Engineer: The target is a phage protein from the Bacillus cereus group, possibly just one domain of it, and the binder is a nanobody.

Target sequence: MERQMDLREVKKKINESRVSKLQVELFNWNGDEDESGFDLMVNLLDSDGDLIKDMVVIEYKQEEEKQAQAEAKKIHKKLSEHYTWMEVKYTETHE

Starting nanobody: QVQLVESGGGLVRPGGSLRLSCAASGSGIIFSYMGWYRQAPGKQRELVARITYSGYTKYADSVKGRFTISRDNAKNAVYLQMNSLKPEDTAVYYCNAYSLSYPGGNYWGQGTQVTVSS

Structure prediction before any mutation:
């Protein structure tokens, strides 16, 4: 795995934005190349569900799926416990 | 209907440069990812580069340092600056975009030919 942001930085960017909803997304690049794997993302959404900002938090290799899922669910739980006034969704997206 | 329209392909000598462009026509759909894939004759299509809405980039190892992806969210457009081109870069280049919102999913352009003569 390769971490791009820590959770403190993620929260700072959320607080700087006019956000109505959050989405923790595990995006699977299911390709045939060495560059395939998972991006663990936090998406900031408006009230219509449209994307305002995205953040890649951690990149995972294809063989790290279980590790990626466990961390994504942990981040989802932490953000849900912190931002109690808004919806925090968890989504897995597969190519 | 939303269509991705590529331009900027062509014939270039080794060591040359090209700039590919792709813009979405139609409604103001928001794409989370935009990117470029390529396919050479007899080969599988491969990721070249992708960029998120906020500008996070990823590149294939074979193009790192030579290619630069960028996007203009106001124009719903993505670009690929290709420098130090090699014969191995010869392929059809496809624009790709992904939307989280309605209508969601993947969108593909028709492709543009890039030929680097050896």
């Amino acid at each position: 795995m390769e971490r791009q942001m820590d959770l403190r930085e993620v929260k700072k960017k959320i607080n700087e934005s006019r956000v109505s909803k959050l989405q923790v997304e595990l995006f699977n690049w299911n390709g045939d190349e060495d560059e395939s794997g998972f991006d663990l993302m936090v998406n900031l959404l408006d009230s219509d569900g449209d994307l305002i900002k995205d953040m890649v938090v951690i990149e995972y290799k294809q063989e790290e799926e279980k590790q990626a899922q466990a961390e994504a669910k942990k981040i989802h739980k932490k953000l849900s416990e912190h931002y109690t006034w808004m919806e925090v969704k968890y989504t897995e997206t597969h190519e | 209907q939303v269509q991705l329209v590529e331009s900027g392909g062509g014939l270039v000598r080794p060591g040359g440069s090209l700039r590919l462009s792709c813009a979405a026509s139609g409604s103001g759909i928001i794409f989370s990812y935009m990117g470029w894939y390529r396919q050479a004759p007899g080969k599988q299509r491969e990721l070249v580069a992708r960029i998120t809405y906020s500008g996070y980039t990823k590149y294939a190892d074979s193009v790192k340092g030579r290619f630069t992806i960028s996007r203009d969210n106001a124009k719903n457009a993505v670009y690929l600056q290709m420098n130090s081109l090699k014969p191995e870069d010869t392929a059809v280049y496809y624009c790709n975009a992904y939307s989280l919102s309605y209508p969601g999913g993947n969108y593909w352009g028709q492709g543009t030919q890039v030929t680097v003569s050896s």

Where is the site?

Analyst: It spans several strands and their neighbouring loops, mixing acidic side chains with aromatic and aliphatic ones. Every structure and outcome here is a computational prediction, and none comes from an assay. Numbering runs sequentially along each chain, with no antibody scheme. Each variant builds on the current lead, initially the starting nanobody.

Engineer: Binder Ser32, in CDR1, only grazes target Leu51 and Asp54. Before I put Ser32Tyr on the order sheet, does it hurt binding?

Analyst: Yes, predicted binding suffers badly. The variant has no reliable docked position, so its contacts are unknown. There may be too little room for a ring.

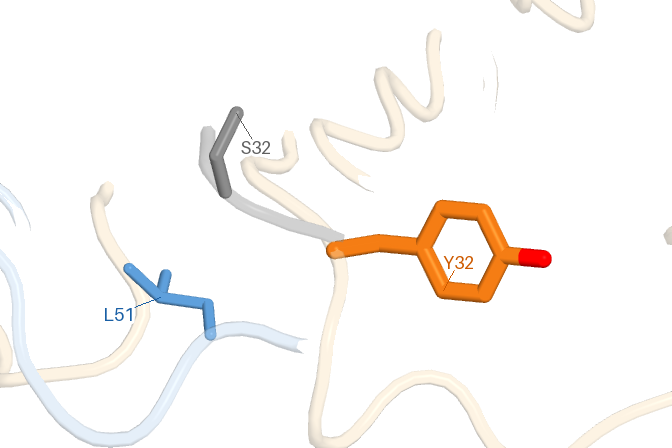
Ser32Tyr near target Leu51, with the old side chain gray, the new one orange and the target's residues blue. These views use one predicted model apiece and draw its polar contacts as dashes; the text goes by what most predictions agree on, which may be fewer bonds.

Engineer: Binder Tyr56, in CDR2, lies against target Gln4, Val56 and Glu59, hydrogen-bonding to the glutamine and glutamate. What's the verdict on Tyr56Lys?

Analyst: Very unfavourable, with much weaker predicted binding. No convincing arrangement of the complex emerges. A flexible lysine probably cannot replace the ring's broad contact, even with an acid nearby.

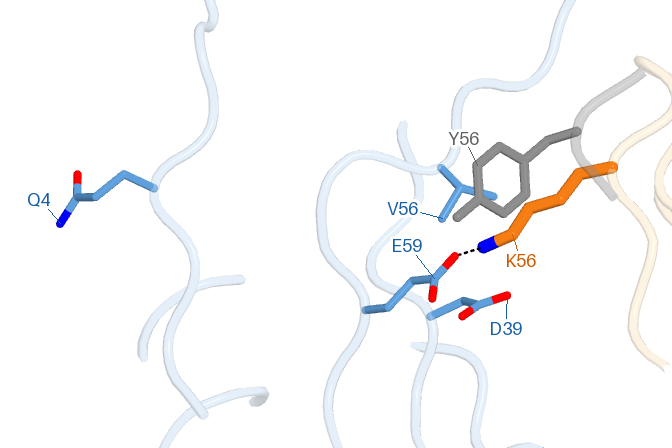
Tyr56Lys with target Gln4, Asp39, Val56 and Glu59.

Engineer: Binder Ser54, in CDR2, hydrogen-bonds to both the backbone and side chain of target Asp54. I only have budget for improvements. Does Ser54Asp qualify?

Analyst: It qualifies; predicted binding goes up. The new aspartate keeps the backbone bonds and forms a salt bridge with target Lys53, which seems to outweigh sitting near the like charge of target Asp54. This becomes the current lead.

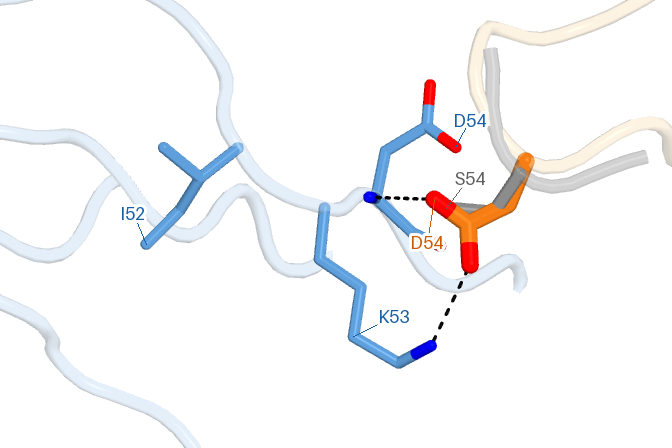
Ser54Asp with target Ile52, Lys53 and Asp54.

Engineer: In CDR1, binder Ile29 has no lasting contact, while Tyr33 rests on target Phe27 and Met41 and hydrogen-bonds to Asp39. Would Ile29Asn with Tyr33Phe hurt?

Analyst: Yes, modelled binding suffers. Asn29 finds no steady partner, and Phe33 keeps the ring contacts but cannot bond to target Asp39. The missing hydroxyl is a plausible cause, though this pair doesn't isolate it.

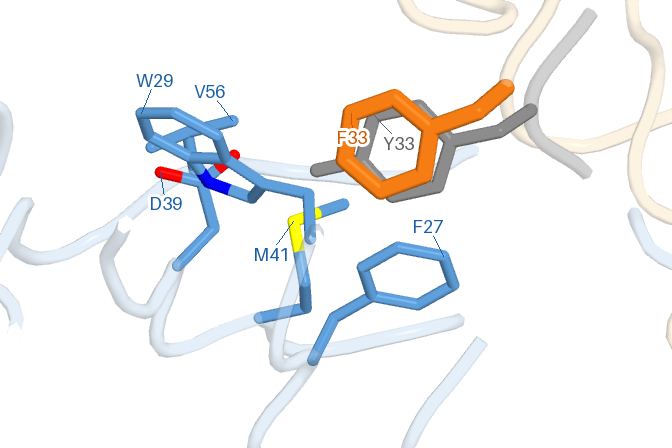
Tyr33Phe with target Phe27, Trp29, Asp39 and Met41.

Engineer: Binder Ile30, in CDR1, touches target Asp50, and Leu100, in CDR3, touches target Leu51. What's the verdict on Ile30Arg with Leu100Val?

Analyst: Favourable: predicted binding improves, and the current lead takes both edits. Arg30 lies against target Leu51 and hydrogen-bonds to its backbone, while Val100 retains the leucine contact. Arginine plausibly suits this acidic loop, but neither edit can claim the gain alone.

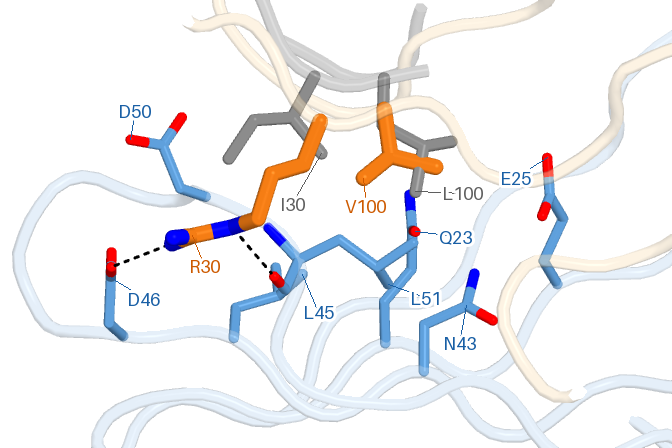
Leu100Val and Ile30Arg with target Leu45, Asp46, Asp50 and Leu51.

Engineer: Binder Ser101, in CDR3, hydrogen-bonds to target Asp50. Does Ser101Phe earn a place in the budget?

Analyst: It doesn't; computed binding goes down. The ring settles against target Gly49 and Asp50, but the hydrogen bond is gone. A nonpolar group is probably a poor exchange for a hydroxyl beside that carboxylate.

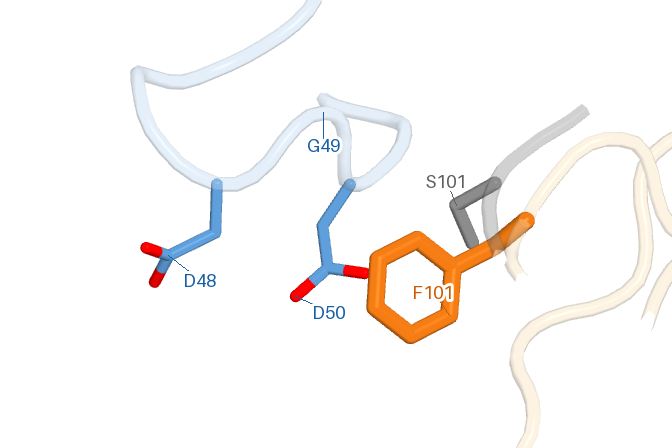
Ser101Phe with target Asp48, Gly49 and Asp50.

Engineer: Binder Arg50, in CDR2, leans on target Trp29 and forms a salt bridge with Asp39. Before I order Arg50Leu, does it do harm?

Analyst: No, it's predicted to be essentially neutral. Leucine loses the bridge and just brushes target Trp29. Elsewhere, binder Leu47 reaches that tryptophan and binder Arg45 pairs with target Glu95, which may compensate. The current lead keeps arginine.

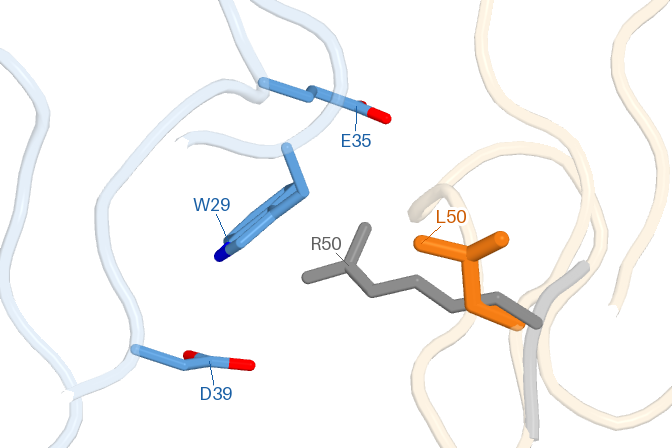
Arg50Leu with target Trp29, Glu35 and Asp39.

Engineer: Binder Ile29 still has no steady partner in the current lead. What's the verdict on Ile29Asn alone?

Analyst: Favourable: modelled binding improves, making this the current lead. Asn29 forms a backbone-to-backbone hydrogen bond with target Leu51. Binder Tyr53 also gains a bond to that backbone, while Arg30 loses its own. Since Asn29 bonds through its main chain, the edit may work by changing how CDR1 sits. It also casts suspicion on Tyr33Phe in the earlier pair, although the background differs.

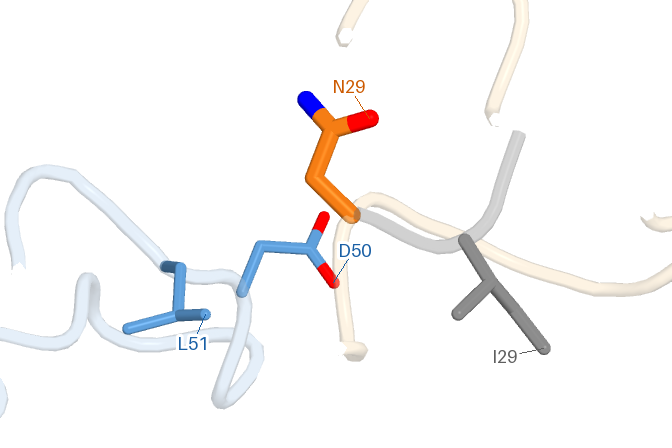
Ile29Asn with target Asp50 and Leu51.

Engineer: Binder Tyr56 now covers target Val56 and Glu59, hydrogen-bonding to the latter. If I fund only gains, does Tyr56Arg qualify?

Analyst: It doesn't; predicted binding drops steeply. Arginine still touches target Val56 and makes a salt bridge with Glu59, but binder Lys58 loses target Glu35, and binder Asp54 loses a backbone bond. As with lysine, positive charge seems no substitute for the tyrosine ring.

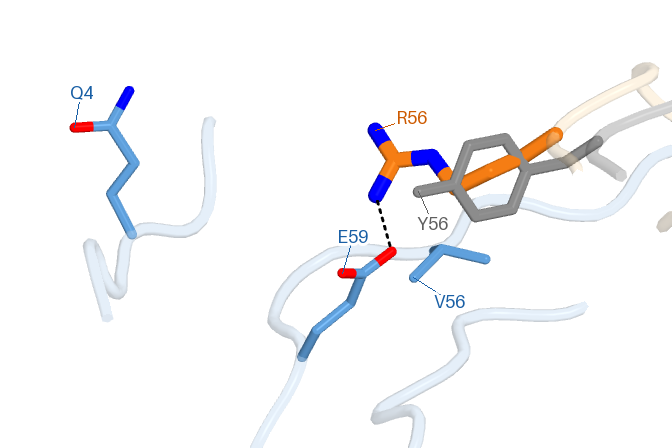
Tyr56Arg with target Gln4, Val56 and Glu59.

Engineer: Binder Arg30 now forms a salt bridge with target Asp50 and bonds to the Asp48 backbone. Binder Tyr33 contacts target Phe27, Trp29 and Met41 and bonds to Asp39. Would ordering Arg30Thr with Tyr33Pro cost me binding?

Analyst: Yes, a great deal, according to the prediction. Thr30 touches only target Leu51, and Pro33 keeps target Phe27 and Trp29 but loses Met41 and Asp39. Both positions give up polar contacts, and proline may distort the loop, so either edit could be responsible.

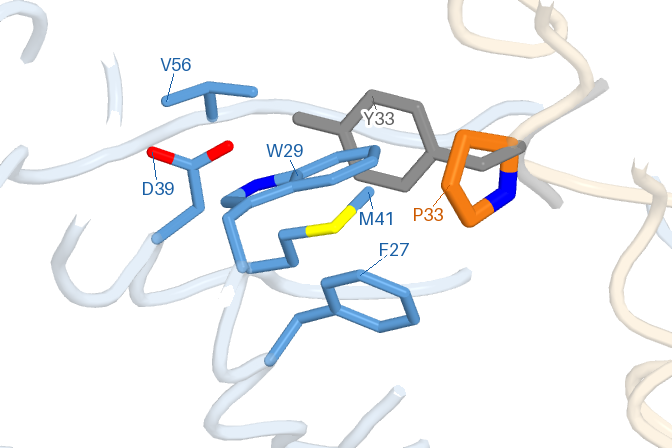
Tyr33Pro with target Phe27, Trp29, Asp39 and Met41.

Engineer: Binder Gly28, in CDR1, skims target Asp50, and Pro103, in CDR3, has no consistent contact. What's the verdict on Gly28Lys with Pro103Ser?

Analyst: Neutral. Predicted binding is about unchanged, and the current lead stays. Lys28 hardly reaches target Asp50, and Ser103 remains unengaged. Both probably lie too far toward the periphery to matter much.

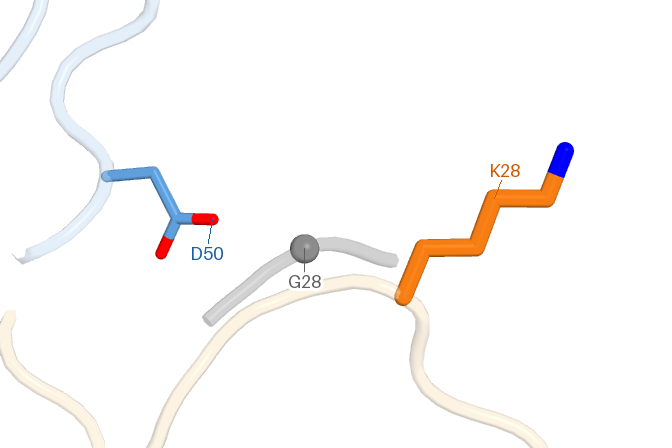
Gly28Lys near target Asp50.

Engineer: Binder Lys58, in CDR2, forms salt bridges with target Glu35 and Glu59, and binder Tyr33 still has its ring contacts and its bond to target Asp39. Does Tyr33Phe with Lys58Arg make the budget?

Analyst: It doesn't; computed binding falls sharply. Phe33 keeps target Phe27, Trp29 and Met41 but loses the Asp39 bond, while Arg58 pairs only with target Glu59. These conservative edits each remove a polar link, which may explain the fall, but their shares can't be separated.

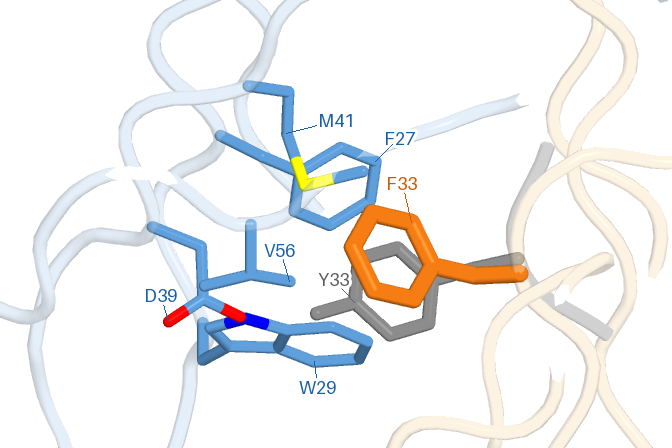
Tyr33Phe with target Phe27, Trp29, Asp39, Met41 and Val56.

Engineer: Binder Tyr53, in CDR2, lies along target Leu51, Ile52 and Lys53, with backbone-mediated bonds to Leu51 and Asp54. Binder Tyr56 holds target Val56 and Glu59. Before I order Tyr53Asp with Tyr56Asn, do they hurt?

Analyst: Yes, predicted binding suffers severely, and the nanobody shifts position. Asp53 keeps its target Leu51 contact and backbone bond but puts negative charge near target Asp54. Asn56 retains only target Val56, and binder Asp54 loses its bridge to target Lys53. Removing both rings probably leaves CDR2 poorly supported.

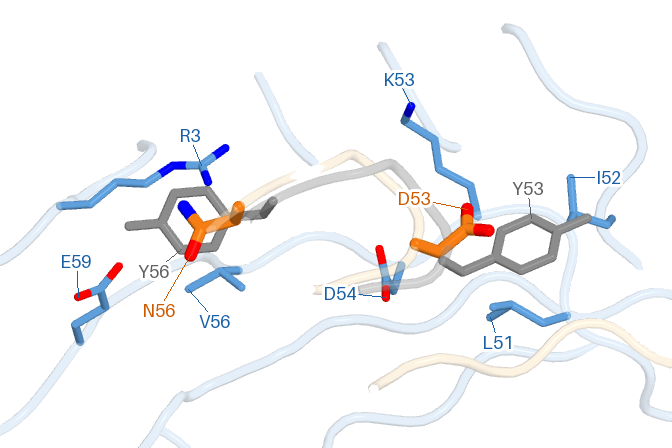
Tyr53Asp and Tyr56Asn with target Leu51, Ile52, Lys53, Asp54, Val56 and Glu59.

Engineer: Back to binder Tyr33, set against target Phe27, Trp29 and Met41 and bonded to Asp39. What's the verdict on Tyr33Arg?

Analyst: Unfavourable, with weaker modelled binding. Arginine keeps target Phe27, forms a salt bridge with Glu25 and hydrogen-bonds to Thr93, but leaves Trp29, Met41 and Asp39. The new polar links apparently don't repay the loss of tyrosine's fit.

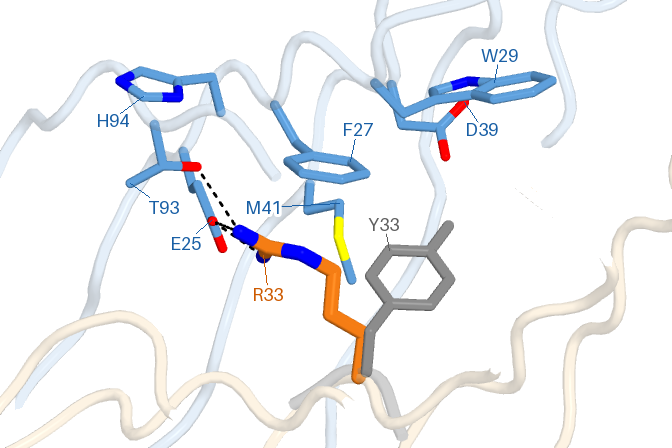
Tyr33Arg with target Glu25, Phe27, Trp29, Asp39, Met41 and Thr93.

Engineer: Binder Arg50 now touches target Trp29 and bonds to the Glu35 backbone, and binder Tyr33 occupies that same patch around target Phe27. Does Tyr33Trp with Arg50Ile qualify for funding?

Analyst: It doesn't; predicted binding goes far down. Trp33 contacts only target Phe27. Ile50 keeps target Trp29 without the backbone bond, and binder Lys58 loses target Glu35. Leucine was tolerated at binder position 50, so I suspect the bulky tryptophan, but that was another side chain in an earlier lead.

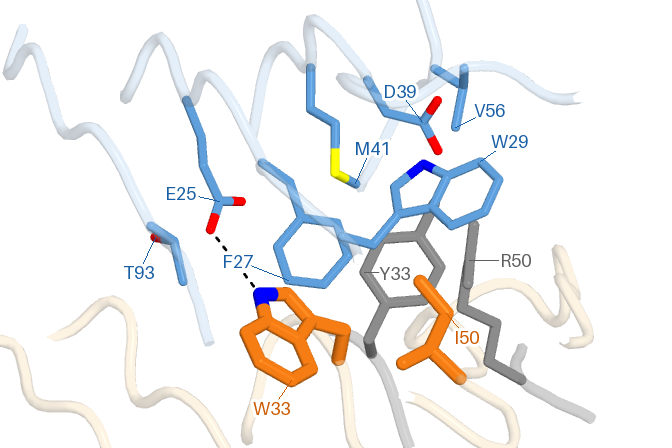
Tyr33Trp and Arg50Ile with target Phe27, Trp29, Asp39 and Met41.

Engineer: Binder Tyr98, in CDR3, sits against target Phe27, Trp29 and Glu95. If Tyr98Glu goes on the order sheet, does binding suffer?

Analyst: Yes, the predicted loss is large. Glutamate touches target Phe27 and Thr93, loses Trp29 and Glu95, and comes close to the negative charge of Glu25. Lost aromatic contact and repulsion probably both contribute.

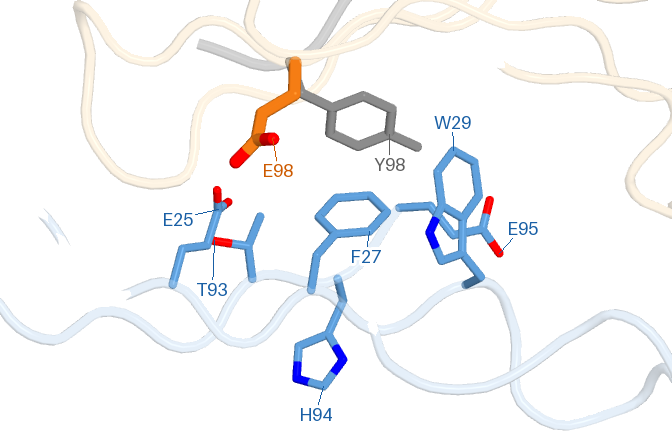
Tyr98Glu with target Glu25, Phe27, Trp29, Thr93 and Glu95.

Engineer: Binder Gly28 makes only glancing contact with target Asp50. What's the verdict on Gly28His?

Analyst: Neutral, with no clear change in computed binding, so it isn't carried forward. Histidine, like lysine, scarcely meets target Asp50. Some contacts rearrange elsewhere, but this position appears to tolerate a side chain without profiting from it.

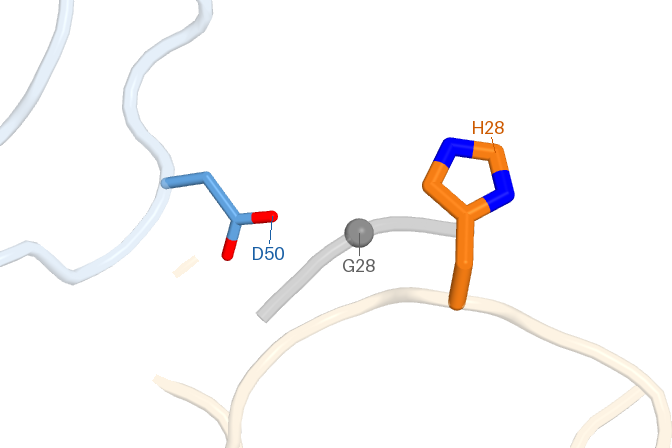
Gly28His near target Asp50.

Engineer: Which design comes out best overall?

Analyst: The one carrying Ser54Asp, Ile30Arg, Leu100Val and Ile29Asn. Its predicted binding is far better than the starting nanobody's, and its interface is modelled with confidence.

Final nanobody: QVQLVESGGGLVRPGGSLRLSCAASGSGNRFSYMGWYRQAPGKQRELVARITYDGYTKYADSVKGRFTISRDNAKNAVYLQMNSLKPEDTAVYYCNAYSVSYPGGNYWGQGTQVTVSS

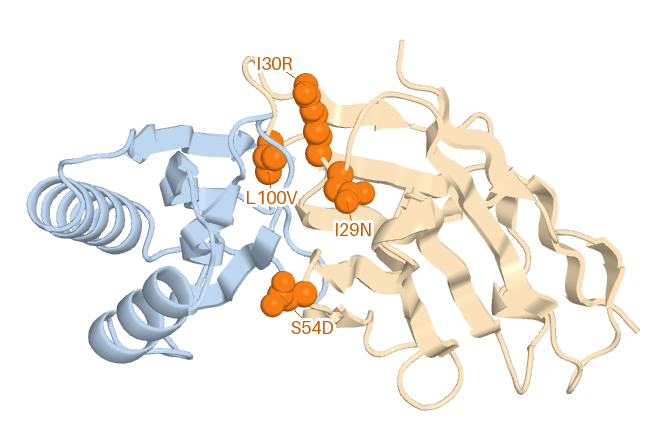
The whole final complex, with the target pale blue, the binder pale orange and the side chains that differ from the start as orange spheres.

Engineer: So what does this target want from a binder?

Analyst: The predictions favour tyrosines at the heart of the interface. Binder Tyr33 and Tyr98 cover target Phe27 and Trp29, with Tyr33 also bonding to target Asp39. Binder Tyr56 covers target Val56 and Glu59. Binder Tyr53 follows target Leu51 to Lys53, though it is only replaced alongside another edit.

Around those rings, they favour well-placed polar groups: binder Asp54 beside target Lys53, Asn29 with its backbone against target Leu51, and a hydroxyl at binder position 101 near the target's acidic loop. Binder Arg30 by target Asp50, Lys58 between target Glu35 and Glu59, and Val100 on target Leu51 belong to the best design, but their separate contributions are unresolved. Binder positions 28, 50 and 103 show some tolerance.

The predictions argue against bulky rings at binder positions 32 and 101, an acid at 98, and trading Tyr33 or Tyr56 for a positive charge, even on so acidic a target.